The surface this binder covers is formed by two helices and their neighboring loops, and it mixes exposed leucines with acidic and basic side chains. It belongs to a UPF0033 domain-containing protein from Thermodesulfobacteriota.

Target sequence: MREKADYSLDFRGAITDLSLLKLRRVFREMKSDQTLEVLGLDPETRSDLFRLLPPVAYELICVEEKENTPIRVHLRKTEN

The binder is a 79-residue miniprotein that presents strands, loops and a helix to this surface.

Starting sequence: SPEPIAVASVIFEAEGVQYLVVLFDDGTVVIYRLDDEDPTIVPFSSLSPRVQRRVRAAIPVLRAKRRRRLRRRLRRALQ

Co-folded model of the target and the binder:
């Protein structure tokens, strides 16, 4: 079931790989318990997202990976 | 007027620091250091030999990632 996120980043368009820098900035500005959804990921960029963010700093709410559909990640920040 | 477009990136950690290597469509490669609050662009020549090796190893990965993305887009456009 889709939940509203406090922050949303949309990487559809595939030409904005500087998007990881924007994601890093947004995540660092988020407060504890705020949520972020990231849309339009390919498998390689999803893997890079999880390398970028410390695993202890977030709780993964869901990852939506359907064939022929861009990947969506939804997470919650656990501490600053 | 058209500015180069980022088409692939790779992230790795070396010597306690995260690096993001970005490939642009004009063939340019830019290296960001992520250990500060704001990312810093760093010249390749300023990096230690160990980090330089990781950056060099990232180049073929960047090119492969760009090719896979182009193939996905073409496939979708033909459907």
């Amino acid at each position: 079931m889709r939940e509203k996120a406090d922050y949303s980043l949309d990487f559809r368009g595939a030409i904005t790989d500087l998007s990881l820098l924007k994601l890093r900035r947004v995540f660092r500005e988020m407060k504890s318990d705020q949520t972020l959804e990231v849309l339009g990921l390919d498998p390689e960029t999803r893997s890079d997202l999880f390398r970028l963010l410390p695993p202890v700093a977030y709780e993964l709410i869901c990852v939506e990976e359907k064939e022929n559909t861009p990947i969506r990640v939804h997470l919650r920040k656990t501490e600053n | 007027s058209p500015e180069p477009i980022a088409v692939a990136s790779v992230i790795f950690e070396a010597e306690g620091v995260q690096y993001l290597v970005v490939l642009f469509d004009d063939g340019t490669v830019v290296i960001y250091r992520l250990d500060d609050e704001d990312p810093t662009i760093v010249p390749f020549s300023s990096l230690s030999p160990r980090v330089q090796r990781r950056v060099r190893a990232a180049i073929p990965v960047l090119r492969a990632k760009r090719r896979r993305r182009l193939r996905r887009r073409l496939r979708r456009a033909l459907q």

All structures and binding changes described here are computational predictions, not observations. Each mutant is compared with the template, the best design so far, and mutated residues always belong to the binder.

The first mutant combines Ala6→Leu, Gln18→Lys and Asp36→Glu. Ala6 rests on the target's Leu18, Gln18 hydrogen-bonds to its Arg51 backbone, and the backbone of Asp36 bonds to its Arg24. Predicted binding is greatly reduced. No reliable binding mode emerges, so the three effects cannot be separated.

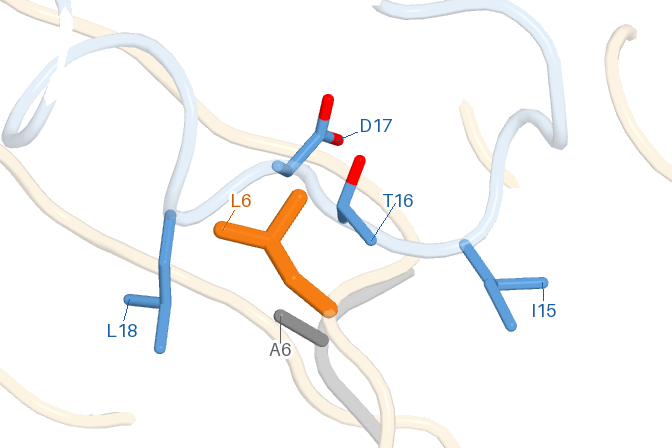
Ala6→Leu, overlaid on the template's pose near the target's Ile15 to Leu18, with the old side chain gray, the new one orange and target residues blue. Throughout, dashed lines are the polar contacts of just the one model drawn; the text follows the consensus of the predictions, so the two can differ.

Ser9→Asn, Arg72→Leu and Arg76→Pro come next. On the target, Ser9 contacts Asp17, Arg72 pairs with Asp42 and Glu44, and Arg76 grazes Pro70. The modelled interface deteriorates sharply. Asn9 moves to the target's Leu20, Leu72 lies against Asp42 without a charge to offer, and Pro76 has no stable partner. Lost salt bridges and a proline in the helix may both contribute.

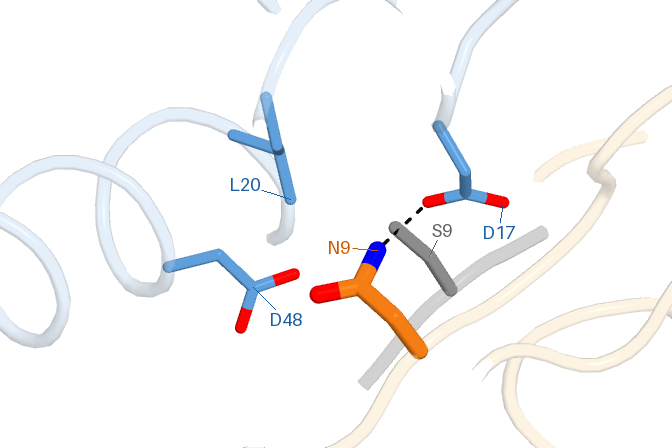
Ser9→Asn with the target's Asp17, Leu20 and Asp48.

Pro39→Met and Lys65→Ser alter a loop residue lying on the target's Leu21 and a helix residue that touches its Glu44 and pairs with its Asp48. The combination is computed to be highly unfavorable, and its pose is uncertain. Serine cannot replace the salt bridge, and methionine may loosen the loop.

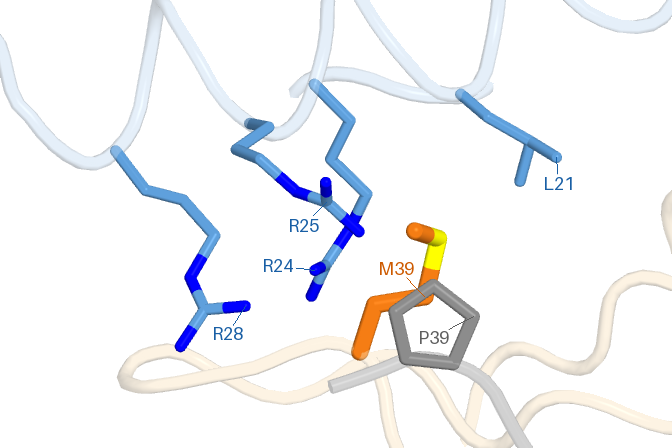
Pro39→Met with the target's Leu21, Arg24, Arg25 and Arg28.

In Leu20→His, Leu34→Lys and Arg68→Leu, the original residues meet the target's Leu21, Arg24 and Glu44, respectively. Predicted binding is much reduced, with no dependable pose. Each exchange plausibly mismatches its partner: a polar ring faces leucine, a cation faces arginine, and a hydrocarbon faces glutamate.

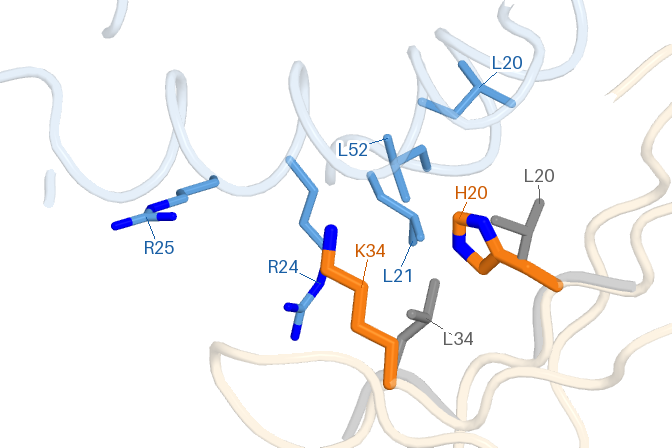
Leu34→Lys and Leu20→His, overlaid on the template's pose near the target's Leu20, Leu21 and Arg24.

Arg68→Lys and Arg69→Leu change neighbors on the helix. Arg68 pairs with the target's Glu44, while Arg69 bridges its Asp17 and Asp42 and hydrogen-bonds to Thr45. The modelled interface deteriorates severely, leaving the binder's placement unresolved. Lysine keeps its charge, so the loss of Arg69's polar network is the likelier cause, though it is not isolated.

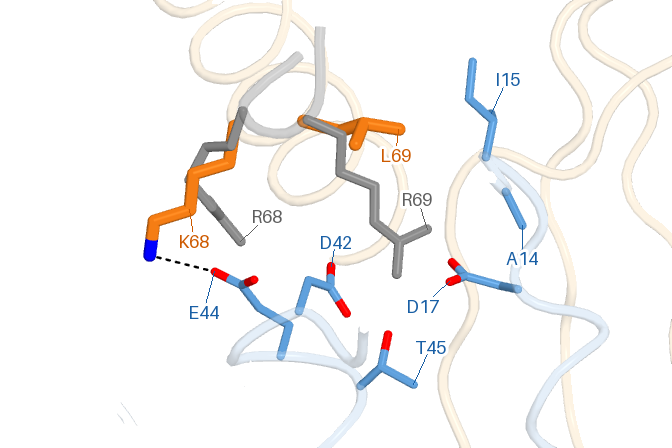
Arg69→Leu and Arg68→Lys with the target's Asp17, Asp42, Glu44 and Thr45.

Another mutant carries Ala6→Trp, Val7→Phe and Arg68→Glu, at positions that touch the target's Leu18, skim its Asp17 and pair with its Glu44. This set is computed to be strongly unfavorable. Trp6 finds no steady partner, Phe7 spreads over the target's Ile15 to Asp17, and the binder's Ser9 trades Asp17 for Asp48. The bulky rings seem to shift the strand, while Glu68, hardly touching Glu44, may be repelled by it.

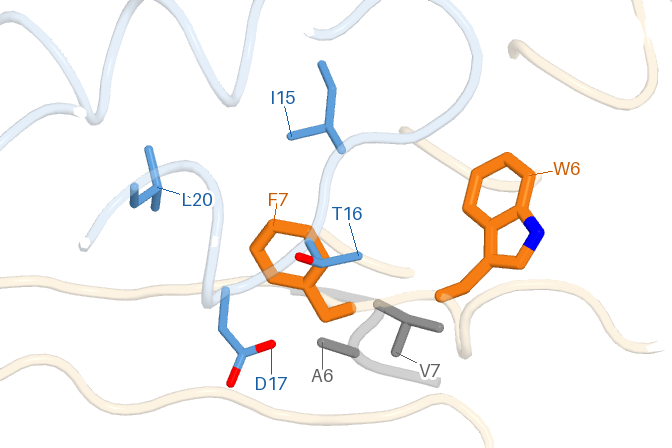
Ala6→Trp and Val7→Phe near the target's Ile15, Thr16 and Asp17, with the old binder overlaid on the new pose.

Glu37→Asp, Pro39→Ile and Arg72→Gln involve a backbone bond to the target's Arg24, packing on its Leu21, and salt bridges to its Asp42 and Glu44. Predicted binding is greatly reduced. Asp37 pairs with the target's Arg28 and Ile39 still covers Leu21, but Gln72 disengages and the binder's Ile5 leaves the target's Ile15. The new ion pair apparently cannot offset the losses.

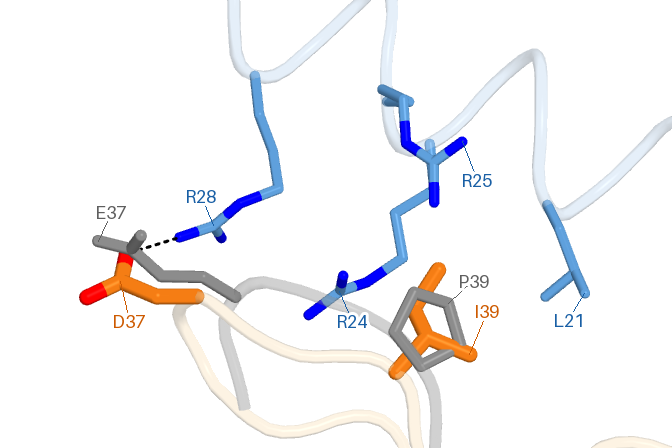
Pro39→Ile and Glu37→Asp with the target's Leu21, Arg24 and Arg28.

Leu34→Asp is tested alone. This loop leucine packs against the target's Arg24 and bonds to it through the backbone. The modelled interface deteriorates drastically, and no convincing pose remains. Aspartate might seem a natural partner for arginine, but the site probably depends on leucine's nonpolar fit against the long arginine side chain.

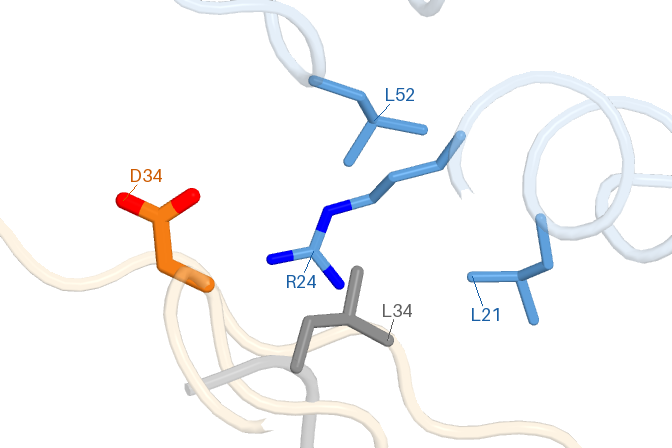
Leu34→Asp with the target's Leu21, Arg24 and Leu52.

Asp36→Tyr and Arg72→His revisit a backbone bond to the target's Arg24 and the salt bridges to its Asp42 and Glu44. Predicted binding is reduced. The backbone of Tyr36 bonds to the target's Arg28 instead, and His72 makes no lasting contact, probably because histidine is shorter and mostly uncharged.

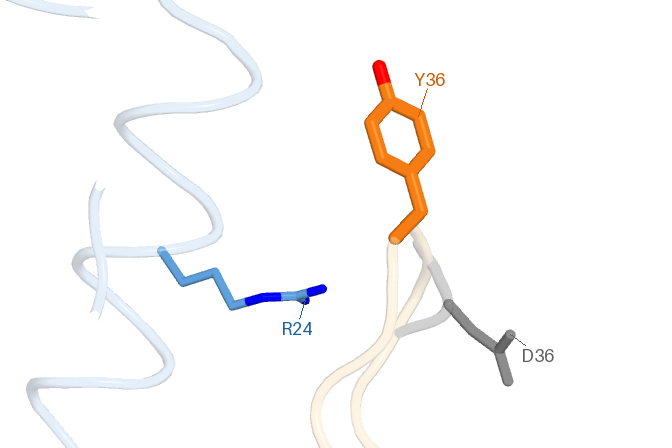
Asp36→Tyr with the target's Arg24.

Ala6→Asn and Arg72→Lys replace the methyl group on the target's Leu18 and the guanidinium between its Asp42 and Glu44. The pair is computed to be very unfavorable and yields no trustworthy pose. Either a polar group beside leucine or lysine's lesser ability to span two carboxylates could be responsible.

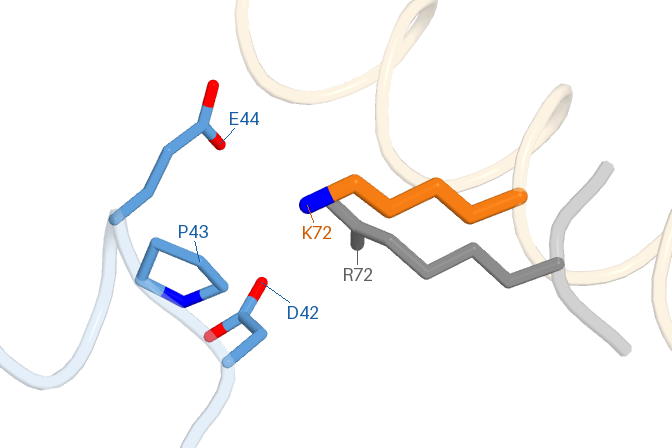
Arg72→Lys with the target's Asp42, Pro43 and Glu44.

Val22→Ile, Leu34→Ile and Arg69→Tyr affect contacts with the target's Leu18, its Arg24, and its Asp17, Asp42 and Thr45, respectively. The modelled interface deteriorates markedly, with no settled placement. Tyrosine cannot reproduce the salt bridges, and the isoleucines may fit poorly despite remaining nonpolar.

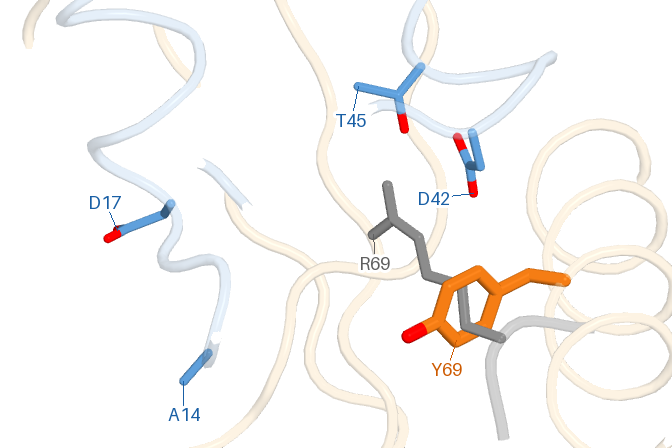
Arg69→Tyr with the target's Ala14, Asp17, Asp42 and Thr45.

Ile5→Val, Ala6→Glu and Ile11→Asn change residues lying on the target's Ile15, its Leu18, and its Asp48, Arg51 and Leu52. Predicted binding is heavily reduced, and the pose is again indeterminate. Nonpolar packing is probably weakened, and Glu6 would bring a negative charge near the target's Asp17.

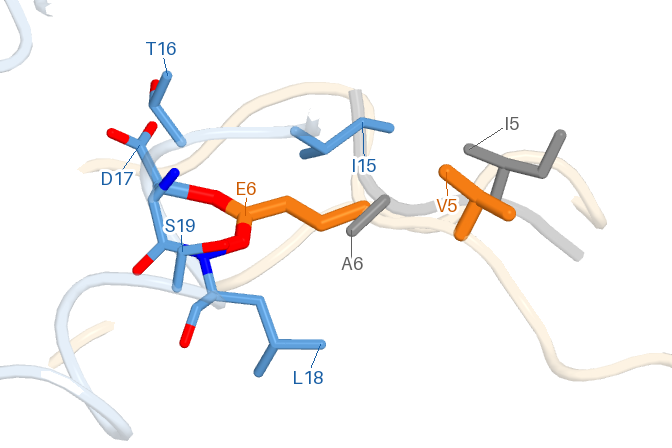
Ala6→Glu and Ile5→Val with the target's Ile15 to Ser19.

Lys65→Arg exchanges the helix residue that lies on the target's Glu44 and pairs with its Asp48. Predicted binding is improved, and this mutant becomes the template. Arg65 keeps both contacts despite approaching the target's like-charged Arg51. The binder's Arg75 and Arg76 now reach the target's Asn68, and Ile5 reaches Thr16, although Ser9 loosens from Asp17. The broader guanidinium may seat the helix better.

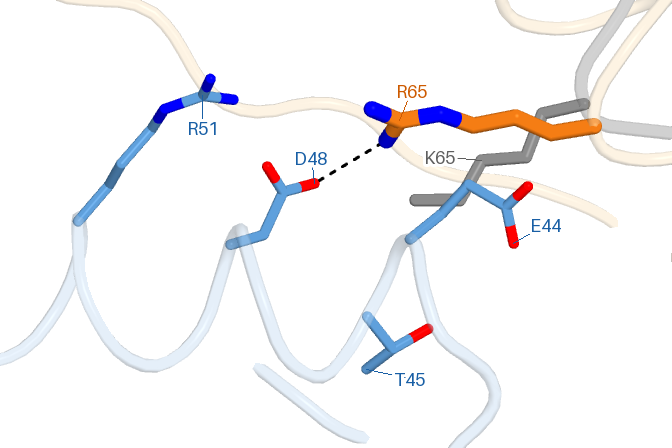
Lys65→Arg with the target's Glu44, Thr45, Asp48 and Arg51.

Glu37→Ala trims a loop residue whose backbone bonds to the target's Arg24. Predicted binding is essentially unchanged, and the template stays. Ala37 keeps that bond, suggesting the side chain matters little. The distant contacts with the target's Asn68 disappear, for no evident reason.

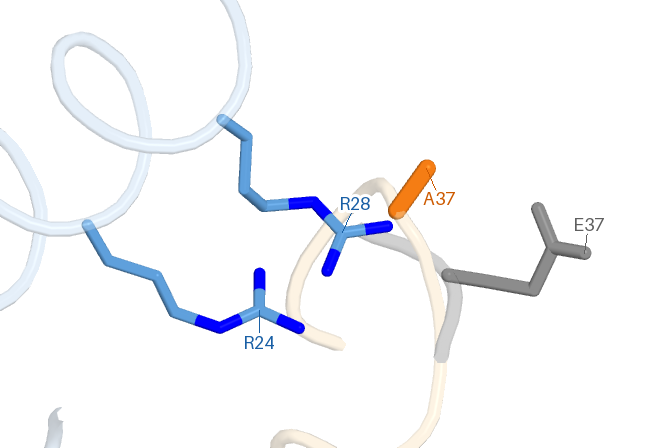
Glu37→Ala with the target's Arg24 and Arg28.

Ser9→Lys and Ile11→Leu sit on the first strand. Ser9 now only brushes the target's Asp17, Leu20 and Asp48, while Ile11 packs on its Asp48, Arg51 and Leu52. The modelled interface improves, and both mutations enter the template. Lys9 pairs with the target's Asp17, hydrogen-bonds to Thr45 and lies along Leu20, while Leu11 keeps the packing and adds a backbone bond to Arg51. The binder's Arg69 exchanges its Asp17 salt bridge for a bond to the target's Ile15 backbone, and Val22 leaves the target's Leu18. Lysine's reach and charge plausibly suit this site, though neither mutation is tested alone.

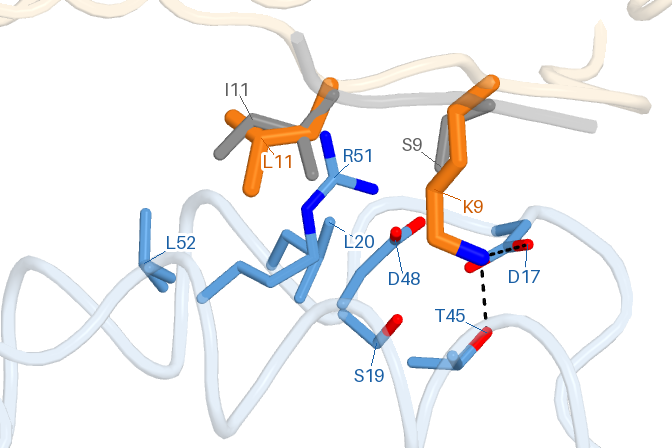
Ile11→Leu and Ser9→Lys with the target's Asp17, Leu20, Thr45, Asp48, Arg51 and Leu52.

Leu20→Ile reshapes a second-strand residue that covers the target's Leu20 and Leu21. The change is computed to be about neutral, and the template is retained. Isoleucine covers the same pair, which seems to accept either isomer, and the binder's Arg69 gains a bond to the target's Ala14 backbone.

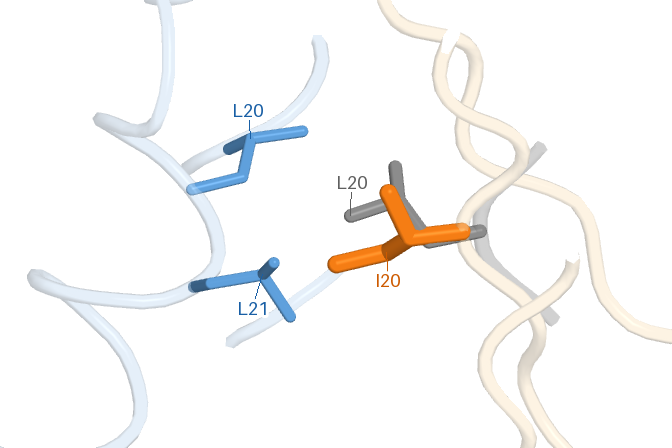
Leu20→Ile with the target's Leu20 and Leu21.

Phe12→Ile, Leu20→Ile and Ser46→Glu are then combined. Phe12 scarcely touches the target's Arg51, Leu20 covers the leucine pair, and Ser46 has no regular partner. The combination is computed to be favorable, and all three are kept. Ile20 packs as before, while Ile12 and Glu46 make no steady target contact. The binder's Lys9, Leu11 and Arg69 gain hydrogen bonds to the target's Ser19, Asp48 and Ala14, respectively, and Arg72 loses its Asp42 salt bridge. Since Leu20→Ile alone is neutral, the other mutations probably contribute indirectly, in a way the contacts do not explain.

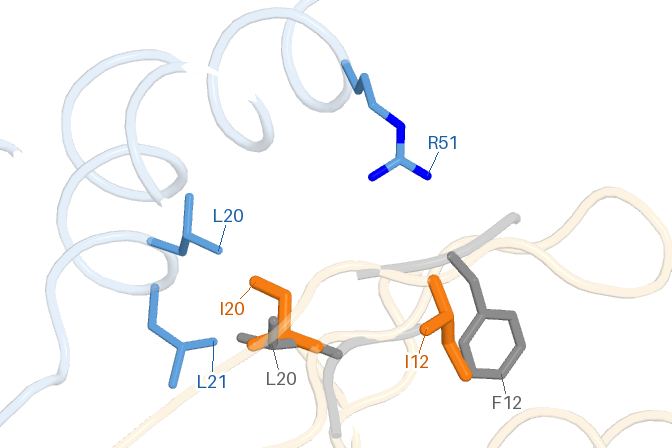
Leu20→Ile and Phe12→Ile with the target's Leu20, Leu21 and Arg51.

This last mutant is the best overall, with a confidently modelled interface and predicted binding greatly improved over the start. It carries Ser9→Lys, Ile11→Leu, Phe12→Ile, Leu20→Ile, Ser46→Glu and Lys65→Arg.

Final sequence: SPEPIAVAKVLIEAEGVQYIVVLFDDGTVVIYRLDDEDPTIVPFSELSPRVQRRVRAAIPVLRARRRRRLRRRLRRALQ

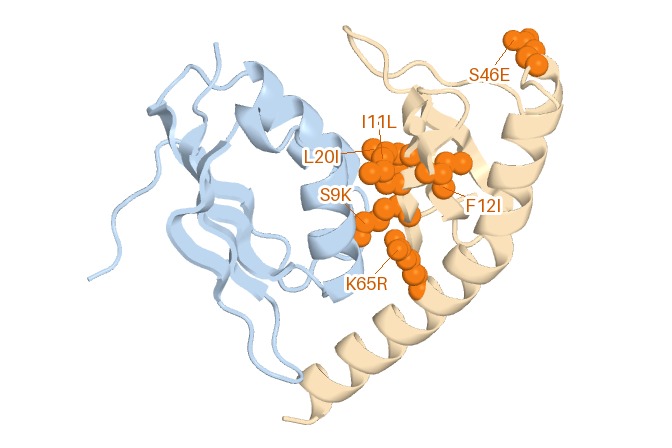
The final complex, with the target pale blue, the binder pale orange and the side chains that differ from the start as orange spheres.

The predictions favor a binder that meets the target's Asp17, Asp42, Glu44 and Asp48 with long, positive side chains: lysine at position 9 and arginines at 65, 68, 69 and 72. They also favor nonpolar packing, with leucine at 11 against the target's Leu52, leucine or isoleucine at 20 over its leucine pair, and leucine at 34 along its Arg24. Binder position 37 works through its backbone and tolerates alanine.

The clearest thing to avoid is aspartate in place of the binder's Leu34. Larger or polar residues at position 6, replacement of Pro39 and loss of positive charge along the helix also accompany reduced predicted binding, although each is seen only alongside other mutations.